# Reading a nanobody interface on primosomal replication protein N, edit by edit

The target is primosomal replication protein N from Betaproteobacteria, a protein that helps bacteria restart stalled DNA replication. The sequence may be one domain of it.

Target: MSRNTVVLSGTLIAREDLRHTPAGMPALNFRIGHASEQVEAGRPRSVTLEIDGVALGEVAEKLSRTPMQGEYSFQGFLALRSRQSRLPVMHVNSFELNRG

The binder is a nanobody, numbered straight along the chain shown rather than by an antibody scheme.

Starting design: QVKLQQSGGGLVQPGGSLRLSCAASESIEGVILYGWYRQAPGNQRELVATISGTGFLNYADSVKGRFTISRDNAKNTVYLQMNNLEPGDTAVYYCNLLLFKLGKKVQTYWGQGTQVTVSS

A model of the two together, with the target as the first chain:
């Protein structure tokens, strides 16, 4: 069985208003900003990235009320924005506050 | 410790313009987000505009088309150009900086606040 699981620490750098699908499912589009230091091939490397996120259901509702200045651990999977896009979007299915 | 020094506020007539500035006390690496927020008496502080480290822009609906956030990295400064000001824009404006420091959590800094008053 193929795996597609991503864990990413970051901040909410942008967030749209909470919306609902025609079926009544809450939906939220947002953007995650990430920065860290990693080791790659034995060498330290600073990493920054920004990625669009989407959440559905209860997670969307919770993220719509979540403070933007906090740092969170996001968990979910990657998919293309659409069949015609080459841009990945992180589909967030859970998150928690990073304590530090 | 990074300090954010704000300037550029004041009293202006409706339809007027102001430019707010927010200068960081030192060269900033690891910027995640610059932001402008505002708070009117009796209200919660609300987001006005943000610009990310890669230049992604976000504006509150109430200011879209009238306000422009920008940055000058050489001066470690972020700006808010406010055009066509309305009485509803009256508030204390705060700049905000989120940055990453090596070996630490994301750090958050706030400016001291700048009063903007729009009245005839």
């Amino acid at each position: 069985m193929s795996r597609n699981t991503v864990v990413l620490s970051g901040t909410l750098i942008a967030r749209e208003d909470l919306r609902h699908t025609p079926a009544g499912m809450p939906a939220l589009n947002f953007r995650i900003g990430h920065a860290s230091e990693q080791v790659e091939a034995g060498r330290p490397r600073s990493v920054t990235l920004e990625i669009d996120g989407v959440a559905l259901g209860e997670v969307a509702e919770k993220l719509s009320r979540t403070p933007m200045q906090g740092e969170y651990s996001f968990q979910g999977f990657l998919a293309l924005r659409s069949r015609q896009s080459r841009l990945p979007v992180m589909h967030v299915n859970s998150f928690e506050l990073n304590r530090g | 410790q990074v300090k954010l020094q704000q300037s550029g506020g004041g009293l202006v007539q409706p339809g007027g313009s102001l430019r707010l500035s927010c200068a960081a006390s030192e060269s900033i690496e690891g910027v995640i987000l610059y932001g402008w927020y505002r708070q009117a008496p009796g209200n919660q502080r609300e987001l006005v505009a943000t610009i990310s480290g890669t230049g992604f822009l976000n504006y509150a609906d109430s200011v879209k088309g009238r306000f422009t956030i920008s940055r000058d990295n050489a001066k470690n400064t972020v700006y808010l150009q406010m055009n066509n000001l309305e009485p509803g824009d009256t508030a204390v404006y705060y700049c905000n900086l989120l940055l990453f420091k090596l070996g630490k959590k994301v750090q958050t800094y706030w400016g001291q606040g700048t009063q903007v008053t729009v009245s005839s």

The site mixes several characters. Strands supply small or greasy residues (T11, I13, A14, A35, S36), the basic R15 and R31, and the acidic E37, E50 and D52. Loops add E16, D17, M68, Q69 and E71. The binder meets them with all three CDR loops and a few framework residues.

Everything here is computed, not measured: the structures are models, and each verdict on binding comes from how a structure prediction model rated the interface. Each step edits the best design so far.

## CDR3 over A35 and S36

F100, in CDR3, lies against the target's A35 and S36. In what direction, if any, would F100W move binding to the target? Upward, by prediction, so W100 is carried forward. It still covers A35 and S36, now reaches E37, and hydrogen-bonds to the backbone of A35. Tryptophan's larger ring and its polar N–H probably explain the gain.

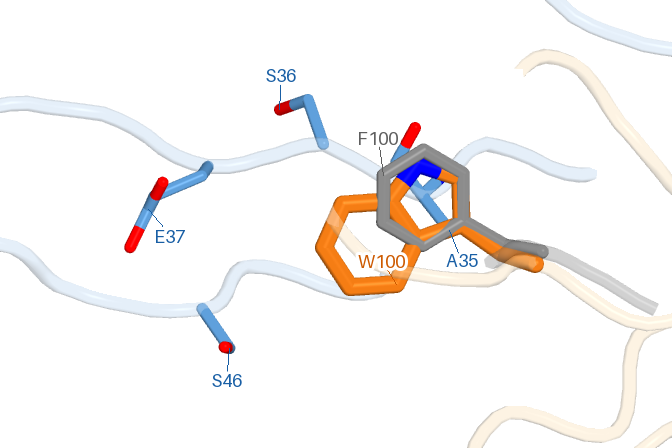
Close-up of F100W beside the target's A35, S36, E37 and S46, with the old side chain in gray, the new one in orange and the target in blue. The close-ups each come from a single predicted structure, whose polar contacts are dashed; only those that persist from model to model count as bonds in the text.

## CDR2 beside E50

In CDR2, S52 hydrogen-bonds to the target's E50, and T54 does so through both side chain and backbone while resting against it. I32, in CDR1, only grazes T11 and I13. Is the I32V + S52R + T54V variant predicted to be the better binder here? No, it is predicted far worse, and the best design so far stands. The model no longer finds a docking it trusts. Valine has no hydroxyl to offer E50, which may contribute, but the three edits can't be separated.

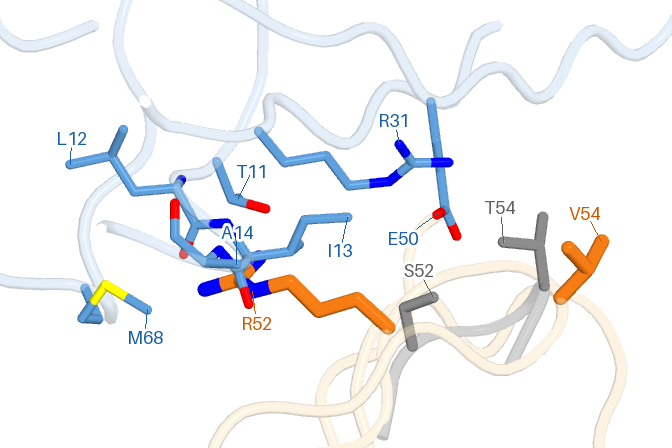
Close-up of S52R and T54V, laid onto the earlier design's pose, near the target's I13, R31 and E50.

The next step returns to S52 and adds two CDR3 positions: N96, which just brushes the target's Q69, and L98, which rests on it. S52T + N96D + L98S: keep or toss, binding-wise? Toss; binding is predicted to worsen greatly, with no dependable docking left. L98S trades a greasy side chain for a small polar one, a plausible part of the loss, though the blame can't be divided.

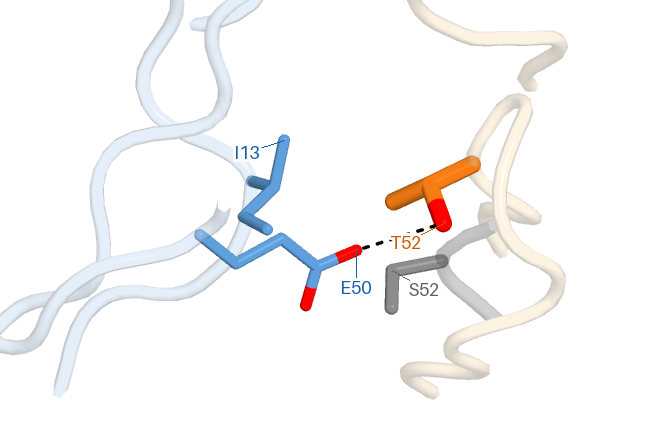
Close-up of S52T near the target's I13 and E50.

L33, in CDR1, rests on the target's I13; N58, in CDR2, rests on A14; N96 still brushes Q69. In what direction, if any, would L33F + N58L + N96L move binding? Sharply downward, the model predicts, so all three are dropped. Its docking becomes unreliable. Two polar asparagines turn greasy here, which may suit the site poorly, but no single edit can be held responsible.

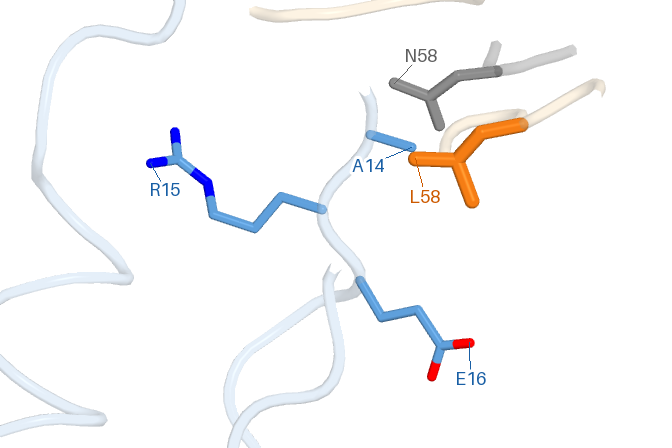
Close-up of N58L near the target's A14, R15 and E16.

Now S52 changes alone, with its hydrogen bond to E50 at stake. Is the S52A variant predicted to be the better binder? No, predicted far worse, and S52 stays. Alanine is almost the same size but lacks the hydroxyl, so losing the bond to E50 is the likely cause. The model can't place the variant with any assurance.

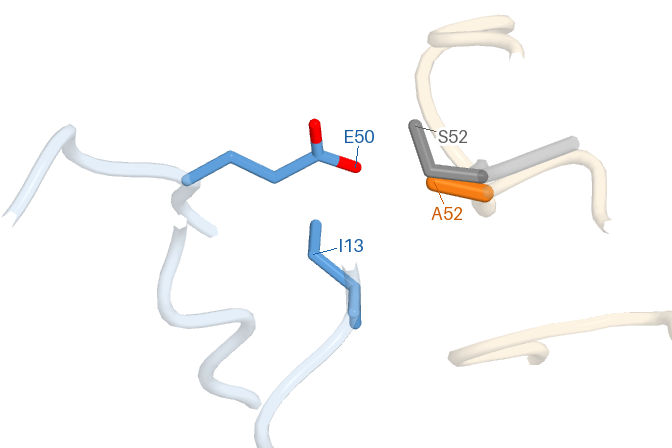
Close-up of S52A near the target's I13 and E50.

## From I13 across to E71

This step touches all three loops. L33 rests on the target's I13, T54 holds E50 through side chain and backbone, and K105, in CDR3, skims E71 and G100. L33V + T54S + K105R: keep or toss, binding-wise? Keep; binding is predicted to improve greatly, and all three edits go forward. V33 still rests on I13, S54 keeps both kinds of hydrogen bond to E50, and R105 skims E71 and the target's R99. Elsewhere, the side chains of T50 and N58 now hydrogen-bond to the backbones of I13 and R15, and L98 also reaches T11. The smaller side chains at 33 and 54 may let the loops sit closer, though which edit matters most is unknown.

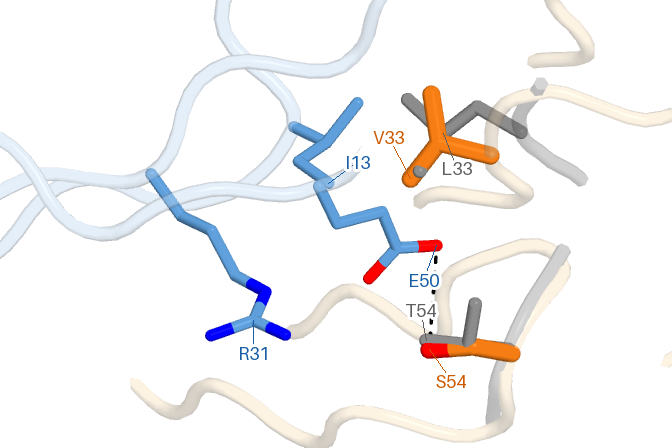
Close-up of T54S and L33V near the target's I13, R31 and E50.

S52 still bonds to the target's E50, L98 lies against T11 and Q69, and R105 skims E71 and R99. In what direction, if any, would S52D + L98M + R105N move binding? Steeply downward, by prediction; the best design so far is unchanged. No trustworthy docking remains. D52 would set a negative charge beside the negative E50, a likely problem, but the other two edits may share in it.

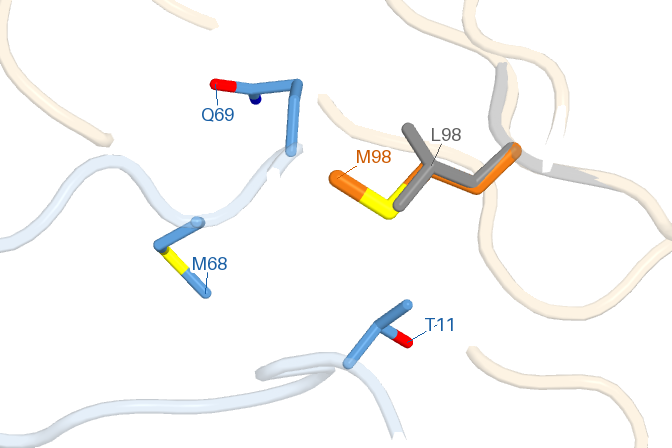
Close-up of L98M, laid onto the earlier design's pose, near the target's T11, M68 and Q69.

G53 sits close to the target's E50 with little contact, while its neighbor S54 hydrogen-bonds to E50 through side chain and backbone. Is the G53I + S54W variant predicted to be the better binder here? No, predicted far worse, so both edits are discarded. The model loses its grip on how the partners meet. Two bulky side chains replace two of the smallest, and crowding against E50 is a fair guess, with the shares unknown.

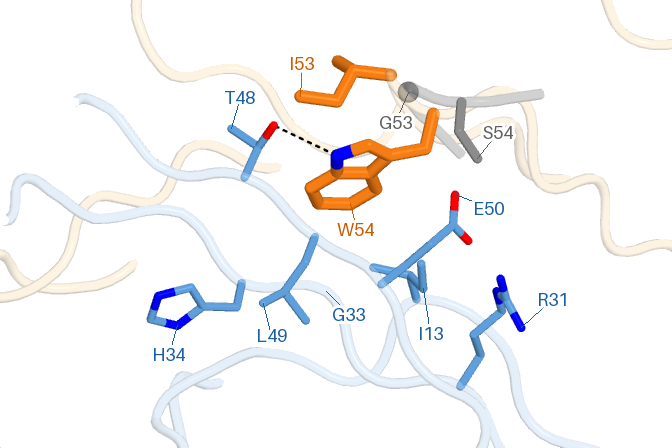
Close-up of S54W and G53I near the target's I13, R31 and E50.

## CDR2 over A14 and R31

F56, in CDR2, lays its ring against the target's A14 and R31. F56R: keep or toss, binding-wise? Toss; binding is predicted to worsen by a wide margin, and F56 remains. The docking is no longer dependable. Arginine gives up the aromatic ring and brings a positive charge toward the positive R31, so repulsion is a reasonable inference.

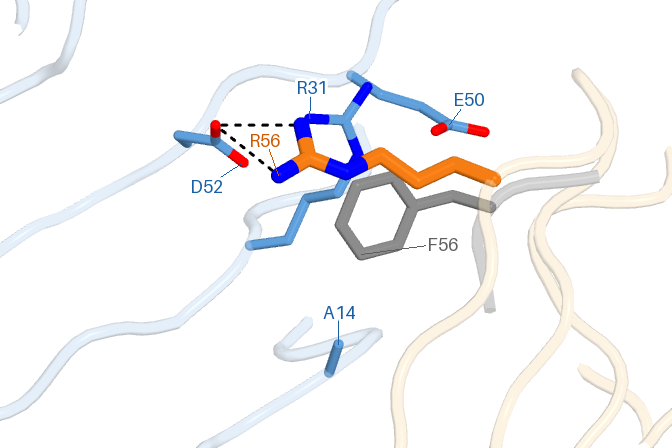
Close-up of F56R near the target's A14, R31, E50 and D52.

N58 rests on the target's A14 and bonds to the backbone of R15. L98 lies against T11 and Q69, and T108, also in CDR3, leans on Q69. In what direction, if any, would N58D + L98W + T108H move binding? Far downward, the model predicts, and nothing is carried forward. It offers no convincing docking. Tryptophan is much larger than leucine and may not fit between T11 and Q69, but the edits came as a set.

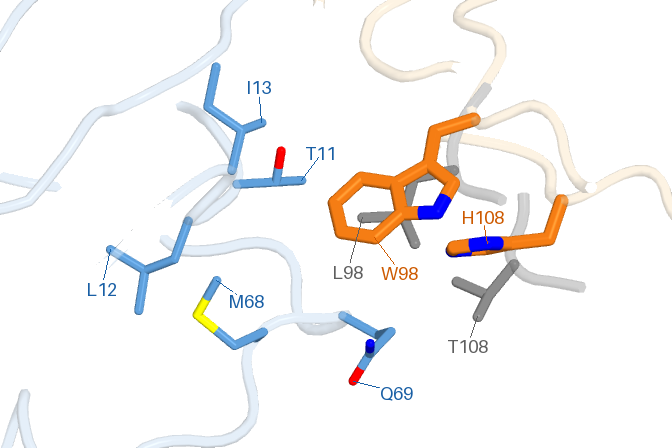
Close-up of L98W and T108H near the target's T11, I13, M68 and Q69.

## CDR1 and CDR3, from T11 to E37

I32 grazes the target's T11 and I13, and L102, in CDR3, rests on E37. Is the I32L + L102R variant predicted to be the better binder? Yes, predicted better, and both edits join the best design so far. L32 now also skims A35 and E50, and R102 still lies against E37. A positive side chain beside a negative one is a sensible match, though I32L may have helped too.

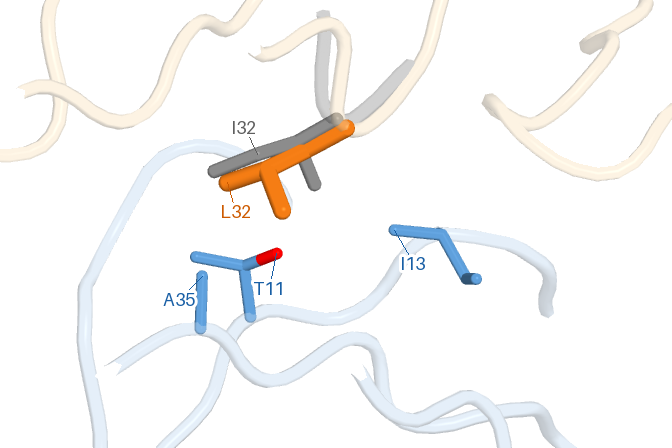
Close-up of I32L near the target's T11, I13 and A35.

R102 lies against the target's E37, V106 rests on T11 and E71, and Q107 has no steady contact with the target. R102P + V106P + Q107E: keep or toss, binding-wise? Toss; binding is predicted to worsen greatly. P102 still touches E37 and P106 still touches E71, but T11 is lost at 106. W100 gains S46, while L47 leaves M68, T50 loses its bond to I13 and N58 leaves A14. Proline stiffens a loop, which may disturb these neighbors; the edits aren't separated here.

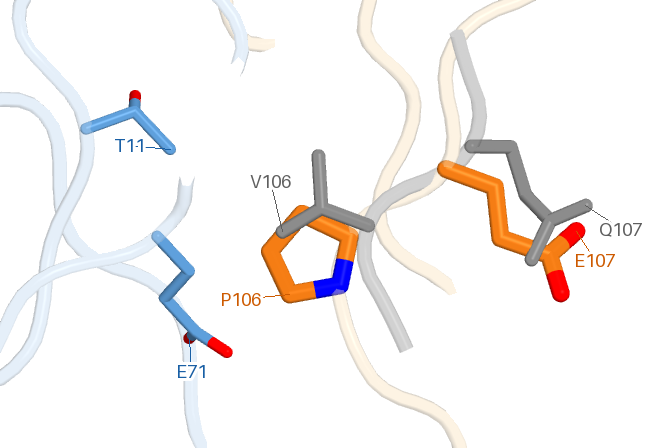
Close-up of V106P and Q107E near the target's T11 and E71.

## CDR2 and the E71 corner

G53 now hydrogen-bonds to the target's E50 through its backbone. In what direction, if any, would G53A move binding? No direction; it is predicted to stay put, and G53 is retained. A53 keeps the backbone bond, and R102 picks up a hydrogen bond to S46 without a predicted benefit. One added methyl group is probably small enough to tolerate.

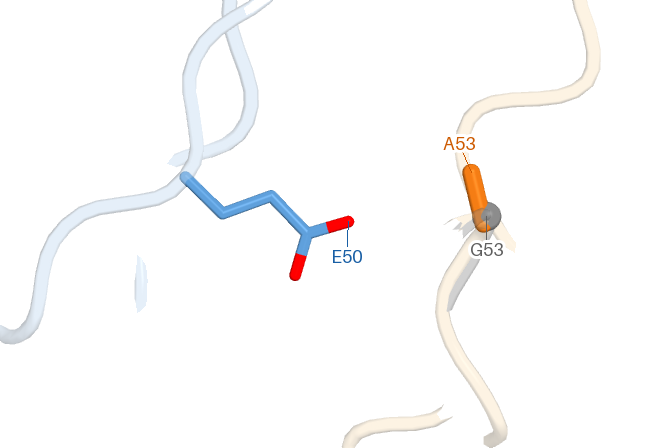
Close-up of G53A near the target's E50.

Y34, in CDR1, has no steady target contact; F56 covers the target's A14 and R31. Is the Y34M + F56Y variant predicted to be the better binder here? No, predicted worse, so the pair is dropped. Y56 still covers A14 and R31, but L47 loses M68, and T50 and N58 lose their bonds to the backbones of I13 and R15. The contacts don't show which edit causes this.

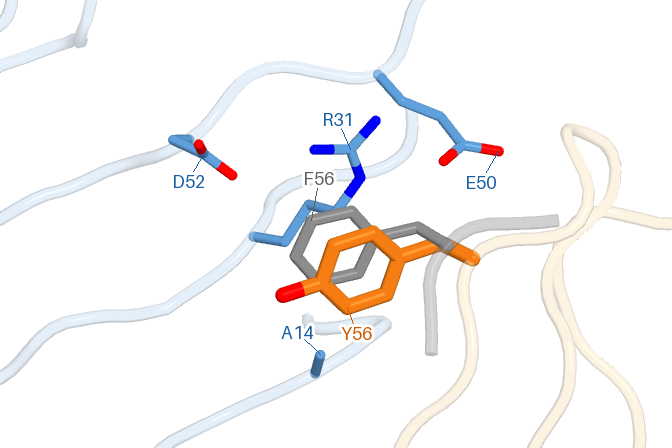
Close-up of F56Y near the target's A14, R31, E50 and D52.

V106P now comes by itself, at the residue that rests on the target's T11 and E71. Keep or toss, binding-wise? Toss; binding is predicted to worsen greatly, and V106 stays. P106 keeps E71 but not T11, and the contacts of L47, T50 and N58 lost in the previous step vanish here too. Proline's rigidity is a likely reason, since this edit acts alone.

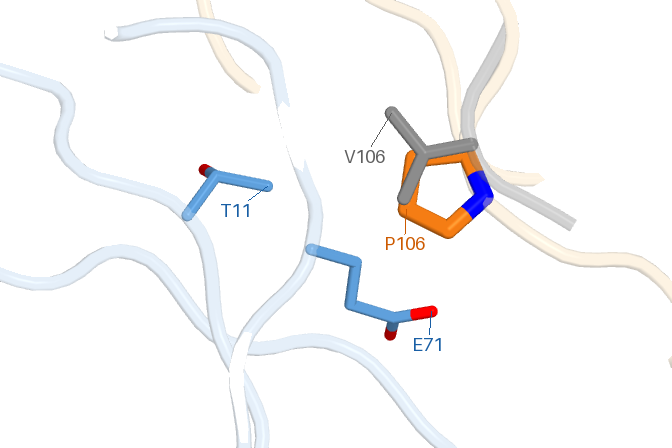
Close-up of V106P near the target's T11 and E71.

S52 and its hydrogen bond to the target's E50 come up once more. In what direction, if any, would S52N move binding? Strongly downward, by prediction, so the serine stays. The model can't commit to a docking. Asparagine can form hydrogen bonds but is bulkier, so size as well as polarity probably matters.

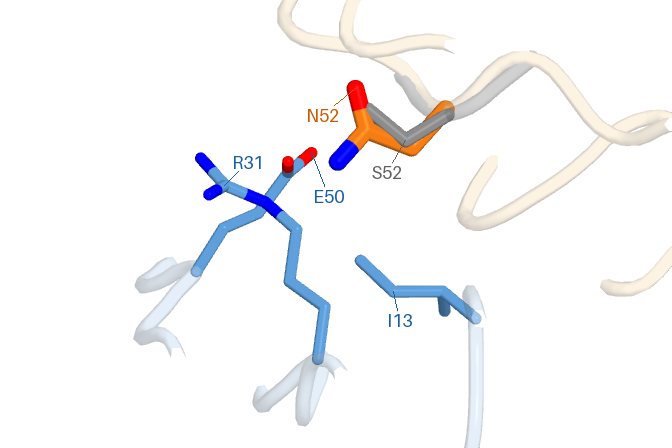
Close-up of S52N, laid onto the earlier design's pose, near the target's I13, R31 and E50.

T50 bonds to the backbone of the target's I13, and F56 covers A14 and R31. Is the T50S + F56I variant predicted to be the better binder? No, predicted far worse, and neither edit is kept. The docking falls apart in the model. Serine retains a hydroxyl but isoleucine has no aromatic ring, so F56I is the likelier culprit, though unproven.

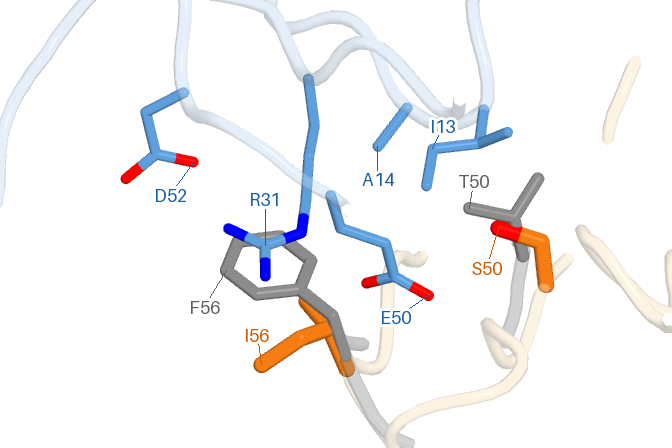
Close-up of F56I and T50S near the target's I13, A14, R31, E50 and D52.

The best design overall is therefore the one with I32L, L33V, T54S, F100W, L102R and K105R, predicted far better than the start.

Final design: QVKLQQSGGGLVQPGGSLRLSCAASESIEGVLVYGWYRQAPGNQRELVATISGSGFLNYADSVKGRFTISRDNAKNTVYLQMNNLEPGDTAVYYCNLLLWKRGKRVQTYWGQGTQVTVSS

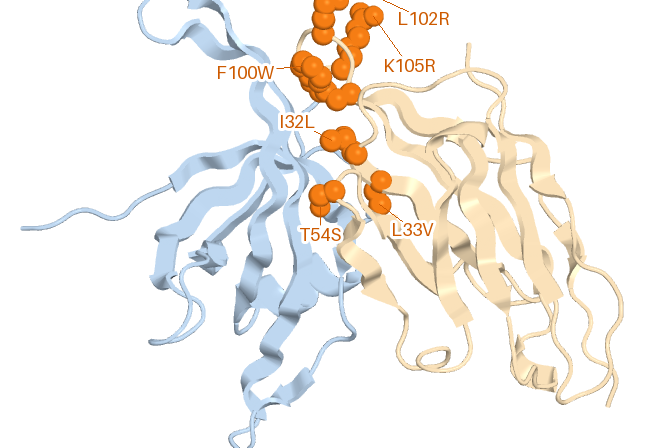
The whole final complex, with the target in pale blue, the binder in pale orange and the side chains that differ from the start as orange spheres.

## What this target wants from a binder

The predictions favor a compact, polar CDR2 at the target's E50. Position 52 wants serine: alanine and asparagine each fail alone, and arginine, threonine and aspartate fail in company. Position 54 favors a small hydroxyl side chain, and 53 tolerates glycine or alanine; bulk at both together fares badly.

Around this, the predictions favor an aromatic ring at 56 over A14 and R31, with phenylalanine the best tried and arginine clearly poor. T50 and N58 look worth keeping for their bonds to the backbones of I13 and R15, though their replacements were only tested in combinations. A modest greasy residue at 33 suits I13.

In CDR3, tryptophan at 100 is favored over A35, S36 and E37, and leucine at 98 against T11 and Q69. Arginine at 102 suits acidic E37, with some doubt because it arrived with I32L. Valine at 106 is favored beside T11 and E71; proline there is best avoided. So, by the same predictions, are negative charge beside E50 and positive charge beside R31.